# Two helices against a TrfB-related DNA-binding protein: a design review

The starting design is a 69-residue minibinder that lays two helices against a TrfB-related DNA-binding protein from *Xanthomonas*. Every structure and every verdict below is computed by a model; nothing has been measured at the bench.

Target sequence: MQKVPMTAAEFERIQSRLGRLTVDTVQIARRVLVDGKSQAEVAGETGLSRQRVSKMVQRVMAAANEFPPDWERVDEWMPPELAKQVRALAAEARTHMQEKIMLDAHEIEDRRRAVANAIASQRLEGLEVDAQTRAELDQVALGELEPADVIASIRRRLVAND

Starting binder sequence: MSEEIKKAIEEFEEKSKELLQEILDMIDDAGGDSEKKKELIKYYKIIKDIFKVLFMFKIRSLRRLSKLQ

Predicted complex (target, then binder):
């Protein structure tokens, strides 16, 4: 916990993730994470046990790390049909994140092999997969792109060339 | 398999079929332009095979997630 201090600016960026936590929990953790105080020092200053201070810091770090660092929380009023669409998009993003986390080196290699086999099979028929689609398939193999994103990308290219 | 996973699979298949049908419609619209028609038929074959691979990836990922629930 104390091995990863953060700047005040970094702490400000994670505050949107801390809304479920009490003000006291956030303030105590800030003294450790930003101000660089030891947990014993903060416990002494506040009258809390060291174990309680440690748990408060752990709760802040767990909330900060629940989602990737570049994810943002969106809190907006919108019409109900739009809210339904936004919730569906958010659910798809979370599923994609979980699918990417579940990819291991064996699955990535199996994916790369399947892509290579499909490209080779096309070449045996005198067909060539275009360079952009090949690059997108490599990204899908790594989990950096979703299969559905390739469909959308192909559709965009098809419309642009029509 | 859960109802959510079944829906996700069906949505992927639907998107894939819609795009493949759009390519088939473009082949029909090419009419007597035999060179454009040939190129679109090649493209259809390529995309169809690619979609089979992408579908396999999606199903395997969703099945792994269902095992954790």
């Amino acid at each position: 916990m104390q091995k990863v201090p953060m700047t005040a600016a970094e702490f400000e960026r994670i505050q949107s993730r801390l809304g479920r936590l009490t003000v006291d929990t956030v303030q105590i953790a800030r003294r450790v994470l930003v101000d660089g105080k030891s947990q014993a020092e903060v416990a002494g200053e506040t009258g809390l046990s060291r174990q309680r201070v440690s748990k408060m810091v752990q709760r802040v770090m767990a909330a900060a790390n629940e989602f990737p660092p570049d994810w943002e929380r969106v809190d907006e009023w919108m019409p109900p049909e739009l809210a339904k669409q936004v919730r569906a998009l958010a659910a798809e993003a979370r599923t994609h994140m979980q699918e990417k986390i579940m990819l291991d080196a064996h699955e990535i290699e199996d994916r790369r092999r399947a892509v290579a086999n499909a490209i080779a099979s096309q070449r045996l028929e005198g067909l060539e997969v275009d360079a952009q689609t090949r690059a997108e398939l490599d990204q899908v193999a790594l989990g950096e792109l979703e299969p559905a994103d390739v469909i959308a990308s192909i559709r965009r290219r098809l419309v642009a060339n029509d | 398999m859960s109802e959510e996973i079944k829906k996700a699979i069906e949505e992927f298949e639907e998107k894939s079929k819609e795009l493949l049908q759009e390519i088939l419609d473009m082949i029909d619209d090419a009419g007597g332009d035999s060179e454009k028609k040939k190129e679109l038929i090649k493209y259809y074959k390529i995309i169809k095979d690619i979609f089979k691979v992408l579908f396999m990836f999606k199903i395997r990922s969703l099945r792994r997630l269902s095992k954790l629930q």

The binder's first helix brings F12, L19, I23 and M26 to a mostly greasy stretch of the target that includes P147, A148, I151, I154 and L158. E18 and E22, on the same helix, both form salt bridges with target R155. The second helix covers more ground. I46 and I50 pack near target L127, V129 and L137, while L54 and F57 reach a patch that includes V115, V140 and V150. Further along, R60 and R64 pair with target E107, K58 pairs with target E99 and E146, and L68 rests on target M102. One blemish is visible: binder E11 sits close to target E92, and both are negative.

Each trial below is compared with the incumbent, the best design so far, which at first is this one.

## Trial 1: M56->F/R60->V

Both substitutions fall on the binder's second helix. M56 makes only slight contact with target A114, while R60 holds a salt bridge with target E107.

Predicted binding is far weaker, and the incumbent stays. F56 finds no steady partner on the target, and V60 only grazes E107. K36 gains a salt bridge with target D162, but K58 loses its own with E99 and I50 no longer packs on V129. Valine has no charge to offer E107, which probably hurts, though the pair of edits cannot be separated here.

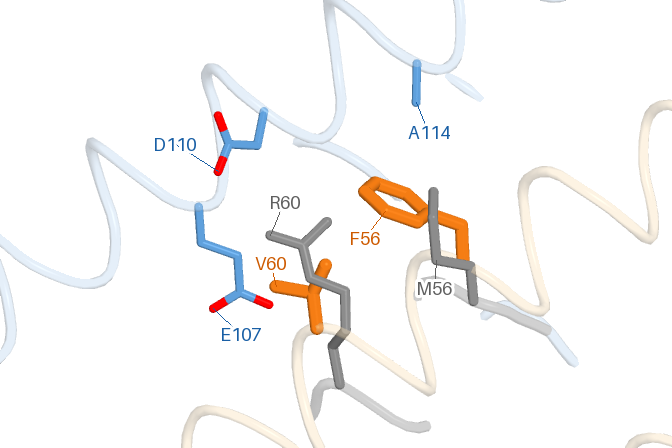
Close-up of M56->F/R60->V near target E107, D110 and A114, with the old side chains in gray, the new ones in orange and the target's residues in blue. Each close-up shows one of several predicted models, with close polar atoms joined by dashes; the text counts only contacts that most of the models share.

## Trial 2: R60->F

This trial changes R60 alone, again starting from the arginine that forms a salt bridge with target E107. Phenylalanine is large and aromatic but carries no charge.

The model again expects far weaker binding, so the incumbent is kept. F60 has no steady contact with the target. Elsewhere, Y43 stops packing on I154 and S61 stops packing on E99. With a single edit the loss can be traced to position 60, and the likely reason is the missing positive charge opposite E107.

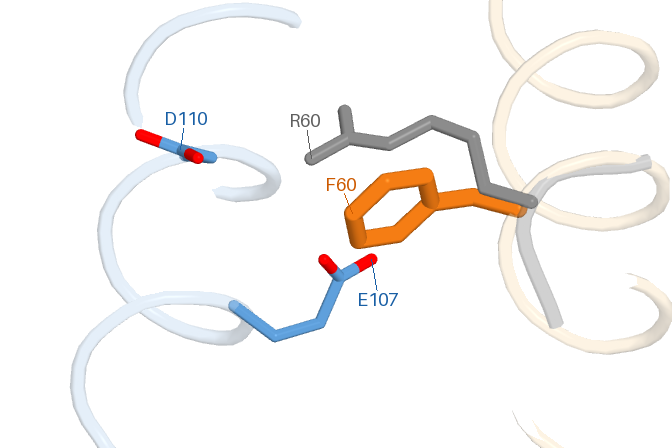
Close-up of R60->F beside target E107 and D110.

## Trial 3: L19->E/L65->V

L19, on the first helix, packs on target I151, I154 and R155. L65, near the end of the second, packs on target Q98 and E99. One edit swaps a greasy side chain for an acid; the other trims a greasy side chain.

Predicted binding is weaker, and the incumbent remains in place. E19 does gain a salt bridge with R155 and still packs on I151 and R155, but its contact with I154 is gone. V65 keeps both of its neighbors. R64 shifts partners, adding a side-chain hydrogen bond to the backbone of M102 and a salt bridge with D104 while no longer packing on E107, and S61 loses its hydrogen bond to R111. A charged group may suit the greasy surroundings of position 19 poorly, but the two edits came together and the contacts alone do not settle the matter.

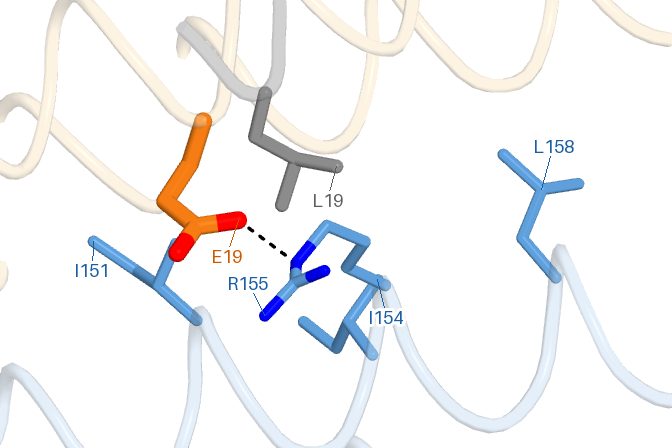
Close-up of L19->E with target I151, I154, R155 and L158.

## Trial 4: L54->Y

L54 sits mid-way along the second helix and packs on target L137, V140, P147 and V150, an entirely nonpolar set of neighbors. Tyrosine is bigger and adds a hydroxyl group.

The prediction is far weaker binding, and the incumbent carries on unchanged. The model cannot settle on a reliable placement for this variant, so there are no new contacts to read. Tyrosine's extra size, its polar group or both may be unwelcome among those residues.

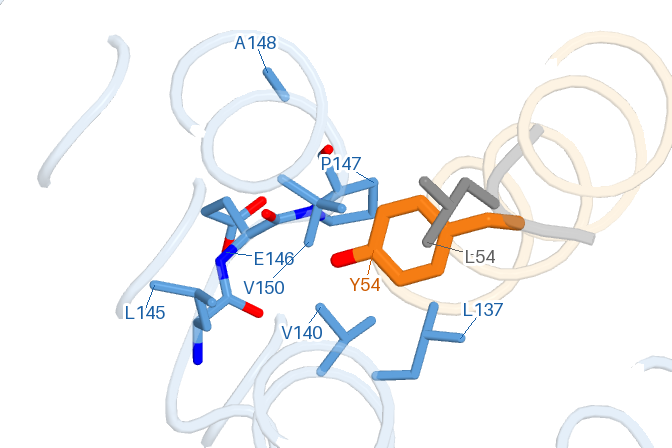
Close-up of L54->Y, laid onto the earlier design's pose, among target L137, V140, L145, E146, P147, A148 and V150.

## Trial 5: E22->M/D49->E

E22, on the first helix, forms a salt bridge with target R155. D49, on the second, packs on target Q122 and hydrogen-bonds to it. The first edit gives up a charge for a flexible greasy side chain; the second keeps the charge and lengthens the side chain.

Predicted binding is stronger, and this double variant becomes the incumbent. M22 now packs on L158, while E49 still packs on Q122 without the hydrogen bond. Y43 loses I154, I46 loses Q122, and the close approach of E11 to E92 disappears. Methionine plausibly suits greasy L158 better than glutamate would, but neither substitution was tried alone, so the gain belongs to the pair.

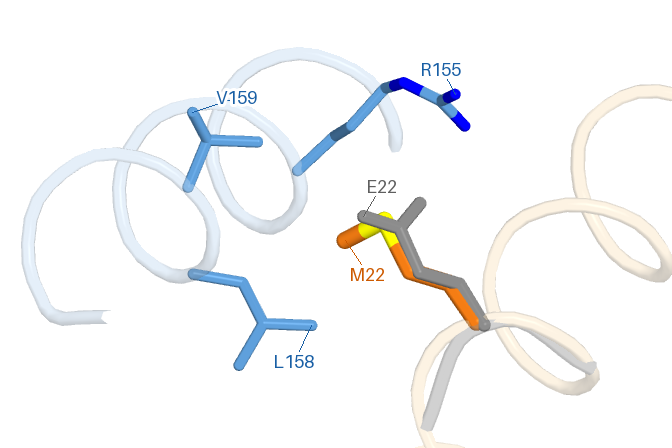
Close-up of E22->M near target R155, L158 and V159.

## Trial 6: L54->W/L62->N

L54 still packs on target L137, V140, P147 and V150. L62, two turns further along the same helix, has only marginal contact with target T95 and E99. The edits put a large aromatic ring at 54 and a small polar side chain at 62.

Binding is predicted to be far weaker, and the trial 5 design stays the incumbent. Once more the model gives no trustworthy placement, so the new side chains cannot be assigned contacts. Tryptophan's bulk at 54 is a reasonable suspect, in keeping with the tyrosine result, although L62->N may contribute.

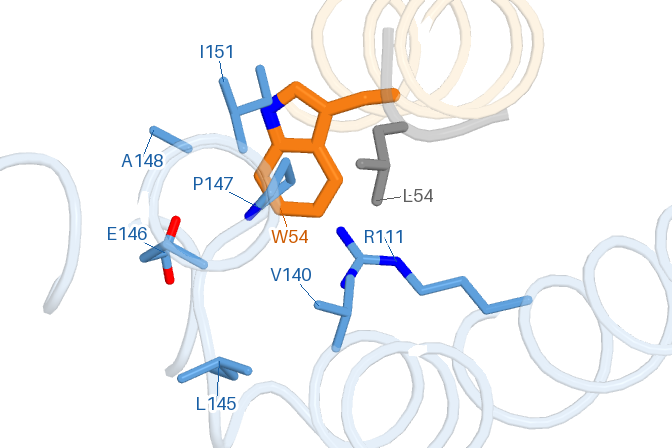
Close-up of L54->W, laid onto the earlier design's pose, among target R111, V140, L145, E146, P147, A148 and I151.

## Trial 7: L68->D

L68 lies at the far end of the second helix and packs on target M102. Aspartate is smaller and negatively charged.

Predicted binding is essentially unchanged, and the incumbent is retained. D68 still packs on M102. This end of the helix appears to depend little on a greasy side chain.

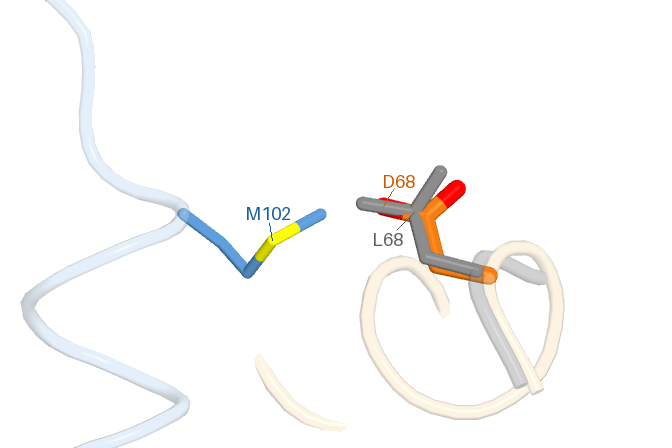
Close-up of L68->D beside target M102.

## Trial 8: I23->F

I23, on the first helix, packs on target L158. Phenylalanine is also greasy, but larger and aromatic.

The model predicts far weaker binding, and the incumbent holds. No dependable pose emerges, so F23's surroundings are unknown. Since both residues are greasy, size or shape is the likelier problem.

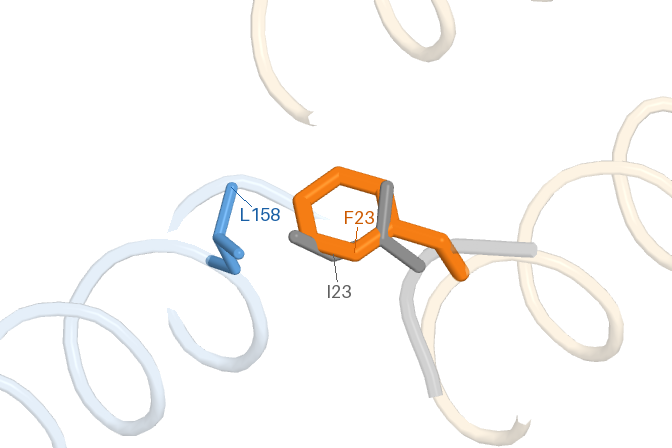
Close-up of I23->F beside target L158.

## Trial 9: L19->W

In the current incumbent, L19 packs on target I154 and R155. This substitution replaces it with the largest of the aromatic side chains.

Predicted binding is far weaker, so the incumbent does not change. The binder shifts on the target, and W19 now packs on P147, A148 and I151. F12 loses its contacts with A148 and I151, and M22 loses L158. Y43 gains a hydrogen bond to D130 and packing on I154, and I46 regains Q122, yet the prediction still falls. Tryptophan is probably too bulky to share this stretch with F12.

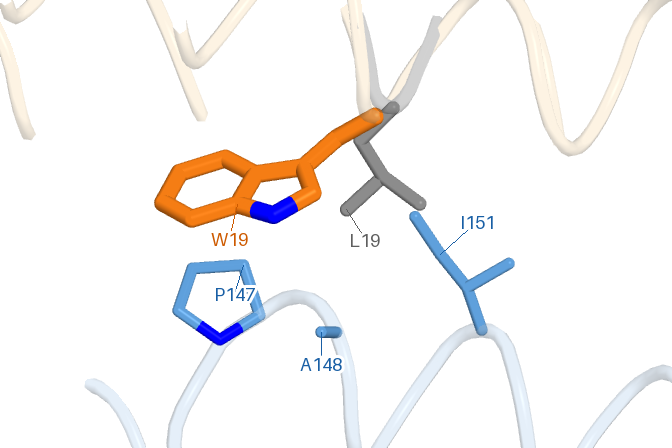
Close-up of L19->W near target P147, A148 and I151, with the old binder laid onto the new pose.

## Trial 10: E49->M/K58->Y

Both positions are on the second helix. E49 packs on target Q122, and K58 forms a salt bridge with target E99. Each edit removes a charge.

Predicted binding is weaker, and the incumbent stays as it is. M49 packs on A118 as well as Q122, and Y58 packs on P147, but I50 loses V129. Tyrosine cannot replace lysine's charge opposite E99, which may outweigh the added packing; the joint test leaves each edit's share open.

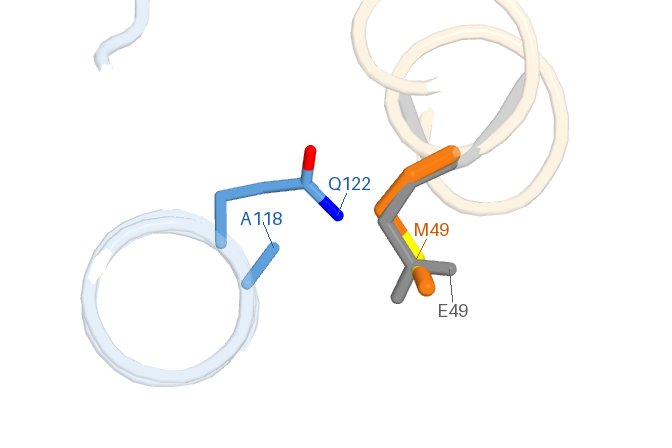
Close-up of E49->M near target A118 and Q122.

## Trial 11: F57->S

F57, on the second helix, packs on target R111, A114, V115 and V140. Serine is small and polar.

Weaker binding is predicted, and the incumbent is kept. S57 forms hydrogen bonds with E107 and R111, but the pose shifts and F12 loses P147, A148 and I151. Some contacts appear in exchange: L19 with A148, I23 with I151 and M26 with R155. Serine is likely too small to replace the packing that phenylalanine supplied.

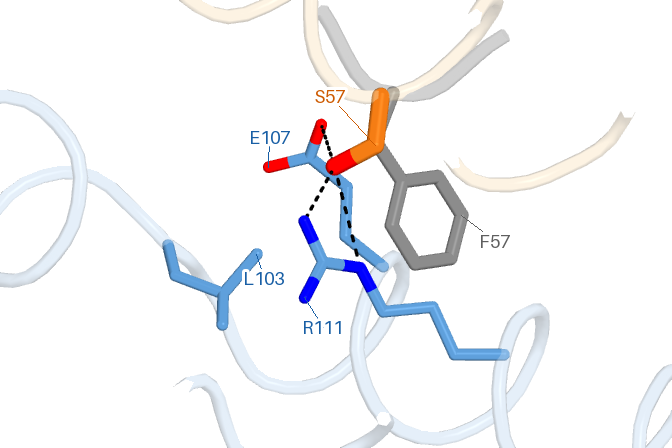
Close-up of F57->S near target L103, E107 and R111, with the old binder laid onto the new pose.

## Trial 12: R64->H/L65->Q

R64 packs on target E107 and forms a salt bridge with it, the same acid that R60 engages. L65 packs on target Q98. Both lie toward the end of the second helix.

The predicted strength is about the same, and the incumbent goes forward unaltered. H64 has no steady contact, and Q65 touches Q98 and E99 only lightly. R60 still offers E107 a positive partner, which may be why losing R64 costs so little, though one edit could be masking the other.

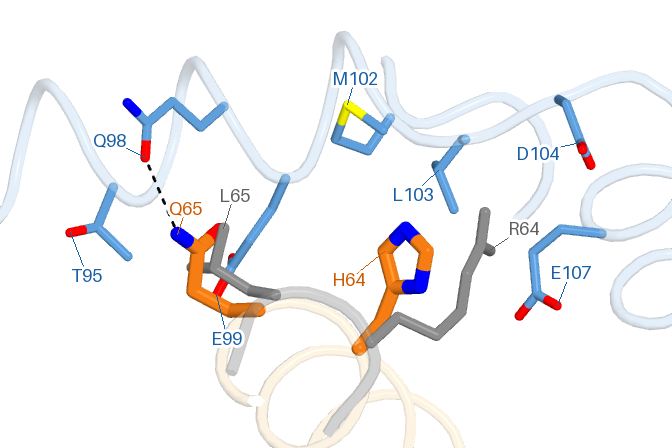
Close-up of R64->H/L65->Q near target T95, Q98, E99, M102, L103, D104 and E107.

## Trial 13: L19->V

L19 still packs on target I154 and R155. Valine keeps the greasy character in a smaller side chain.

Predicted binding is stronger, and the variant becomes the new incumbent. V19 packs on R155 alone, F51 picks up I154, and Y43 gives up L158. This is a single edit, so the gain can be assigned to it. The smaller side chain may leave room for F51 to take over at I154.

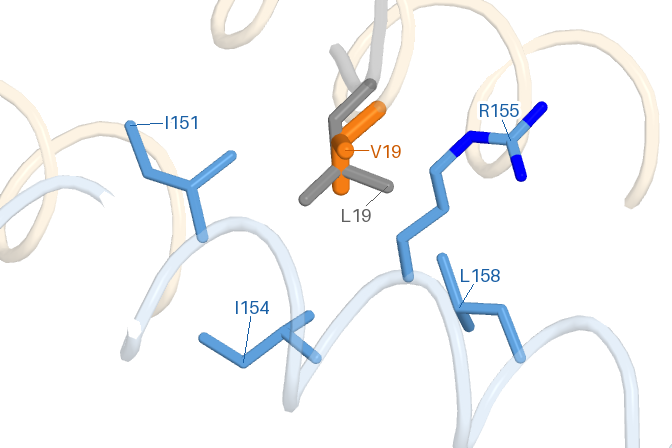
Close-up of L19->V near target I151, I154, R155 and L158.

## Trial 14: I46->V

I46, early in the second helix, packs on target L127 and V129. Valine is slightly smaller and equally greasy.

There is no real change in predicted binding, and the incumbent stands. V46 packs on the same two residues, which fits so modest a swap.

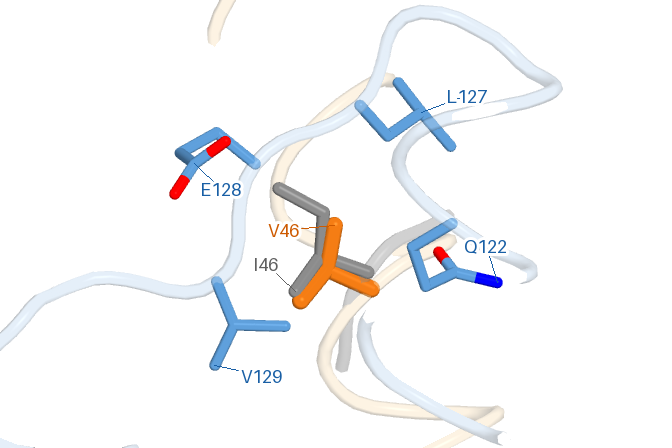
Close-up of I46->V near target Q122, L127, E128 and V129.

## Trial 15: S16->E

S16, on the first helix, makes faint contact with target I151. Glutamate is longer and negatively charged.

The prediction hardly moves, and the incumbent is unchanged. E16 packs on I151, as K15 now does too. The added contact brings no visible benefit, perhaps because a charged side chain gains little from a greasy neighbor.

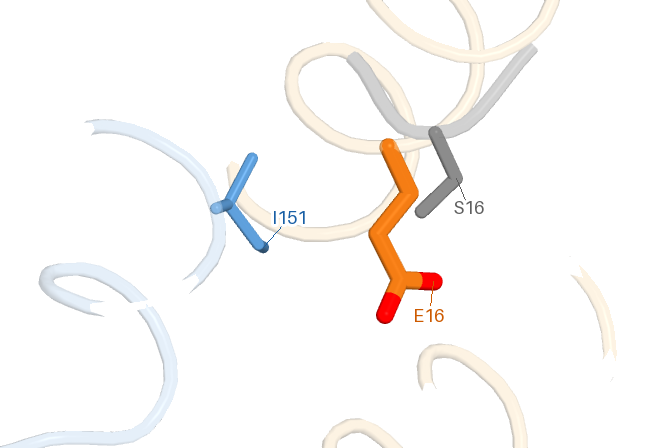
Close-up of S16->E beside target I151.

## Trial 16: I50->M

I50, on the second helix, packs on target V129 and L137. Methionine is longer and more flexible, and still greasy.

Predicted binding comes out level, so the incumbent remains. M50 keeps both contacts and adds A118. Either greasy side chain seems to serve here.

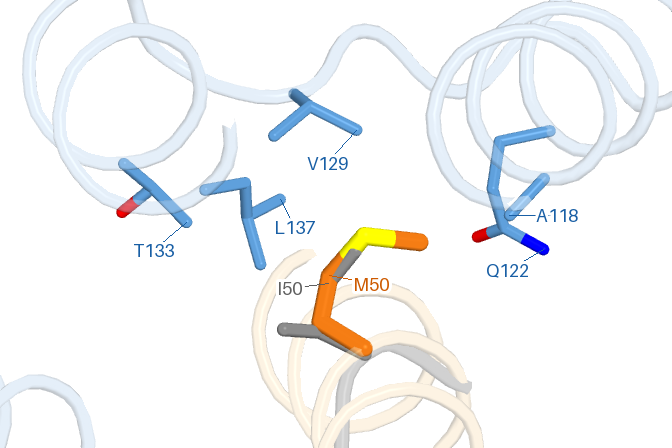
Close-up of I50->M near target A118, Q122, V129, T133 and L137.

## Trial 17: I46->W/R60->F

I46 packs on target L127 and V129, and R60 holds its salt bridge with target E107. Both edits introduce large aromatic side chains on the second helix.

Predicted binding is far weaker, and the incumbent is not replaced. The binder adopts a different pose. There, W46 packs on R111, A114 and V140 and its side chain hydrogen-bonds to the backbone of R111, while F60 packs on I154, R155, L158 and V159. Many new contacts do not rescue the prediction. The lost charge at 60 probably matters, as in trial 2, but the share due to W46 is unknown.

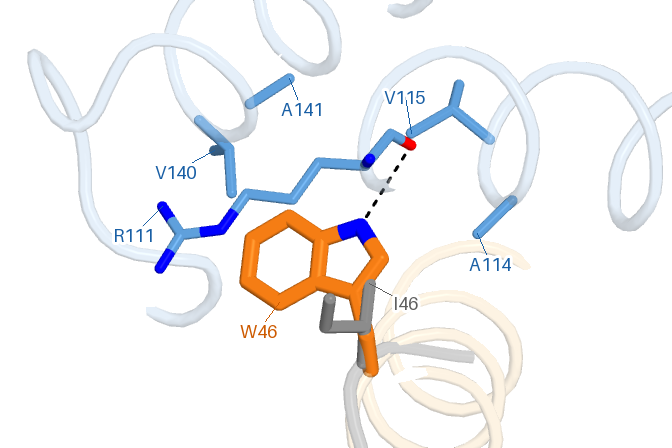
Close-up of I46->W near target R111, A114, V115, V140 and A141, with the old binder laid onto the new pose.

## The resulting design

The best design is the one from trial 13. It carries L19->V, E22->M and D49->E, and its predicted binding is far stronger than that of the starting design.

Final binder sequence: MSEEIKKAIEEFEEKSKEVLQMILDMIDDAGGDSEKKKELIKYYKIIKEIFKVLFMFKIRSLRRLSKLQ

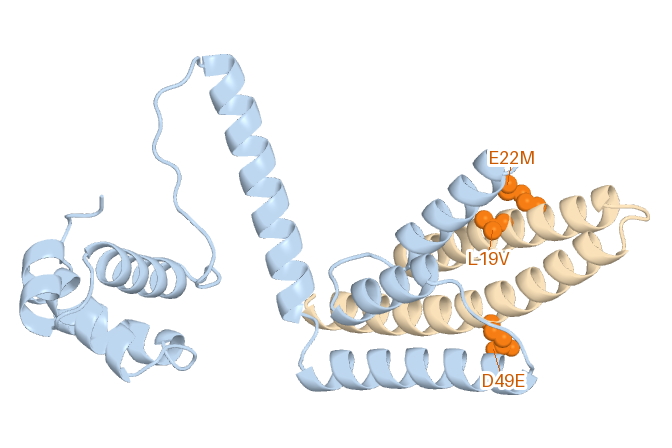
The whole final complex, with the target in pale blue, the binder in pale orange and the side chains that differ from the start shown as orange spheres.

## What this target wants from a binder

The predictions favor a snug, greasy first helix. Position 19 does best with a small greasy side chain: valine beats leucine, tryptophan is far worse, and glutamate is worse in a paired test. Isoleucine at 23 should not be enlarged to phenylalanine. Methionine at 22 looks suitable beside target L158, but its support comes only from a joint test with D49->E.

On the second helix, the clearest demand is arginine at 60, facing target E107. Every variant without it is far worse, including the one that changes nothing else. Leucine at 54 should also stay, since tyrosine fails alone and tryptophan fails alongside L62->N. Phenylalanine at 57 is favored over serine, whose hydrogen bonds do not make up for lost packing.

Other positions are more forgiving. Isoleucine or valine serves at 46, and isoleucine or methionine at 50. Positions 16 and 68 tolerate the acids tried there, and 64 and 65 tolerate their joint change. Keeping glutamate at 49 and lysine at 58 is the cautious choice, because replacing both weakens the prediction without showing which one matters.

The broader lesson is to match size and charge before counting contacts: several variants gain new ones and are still predicted to bind less well.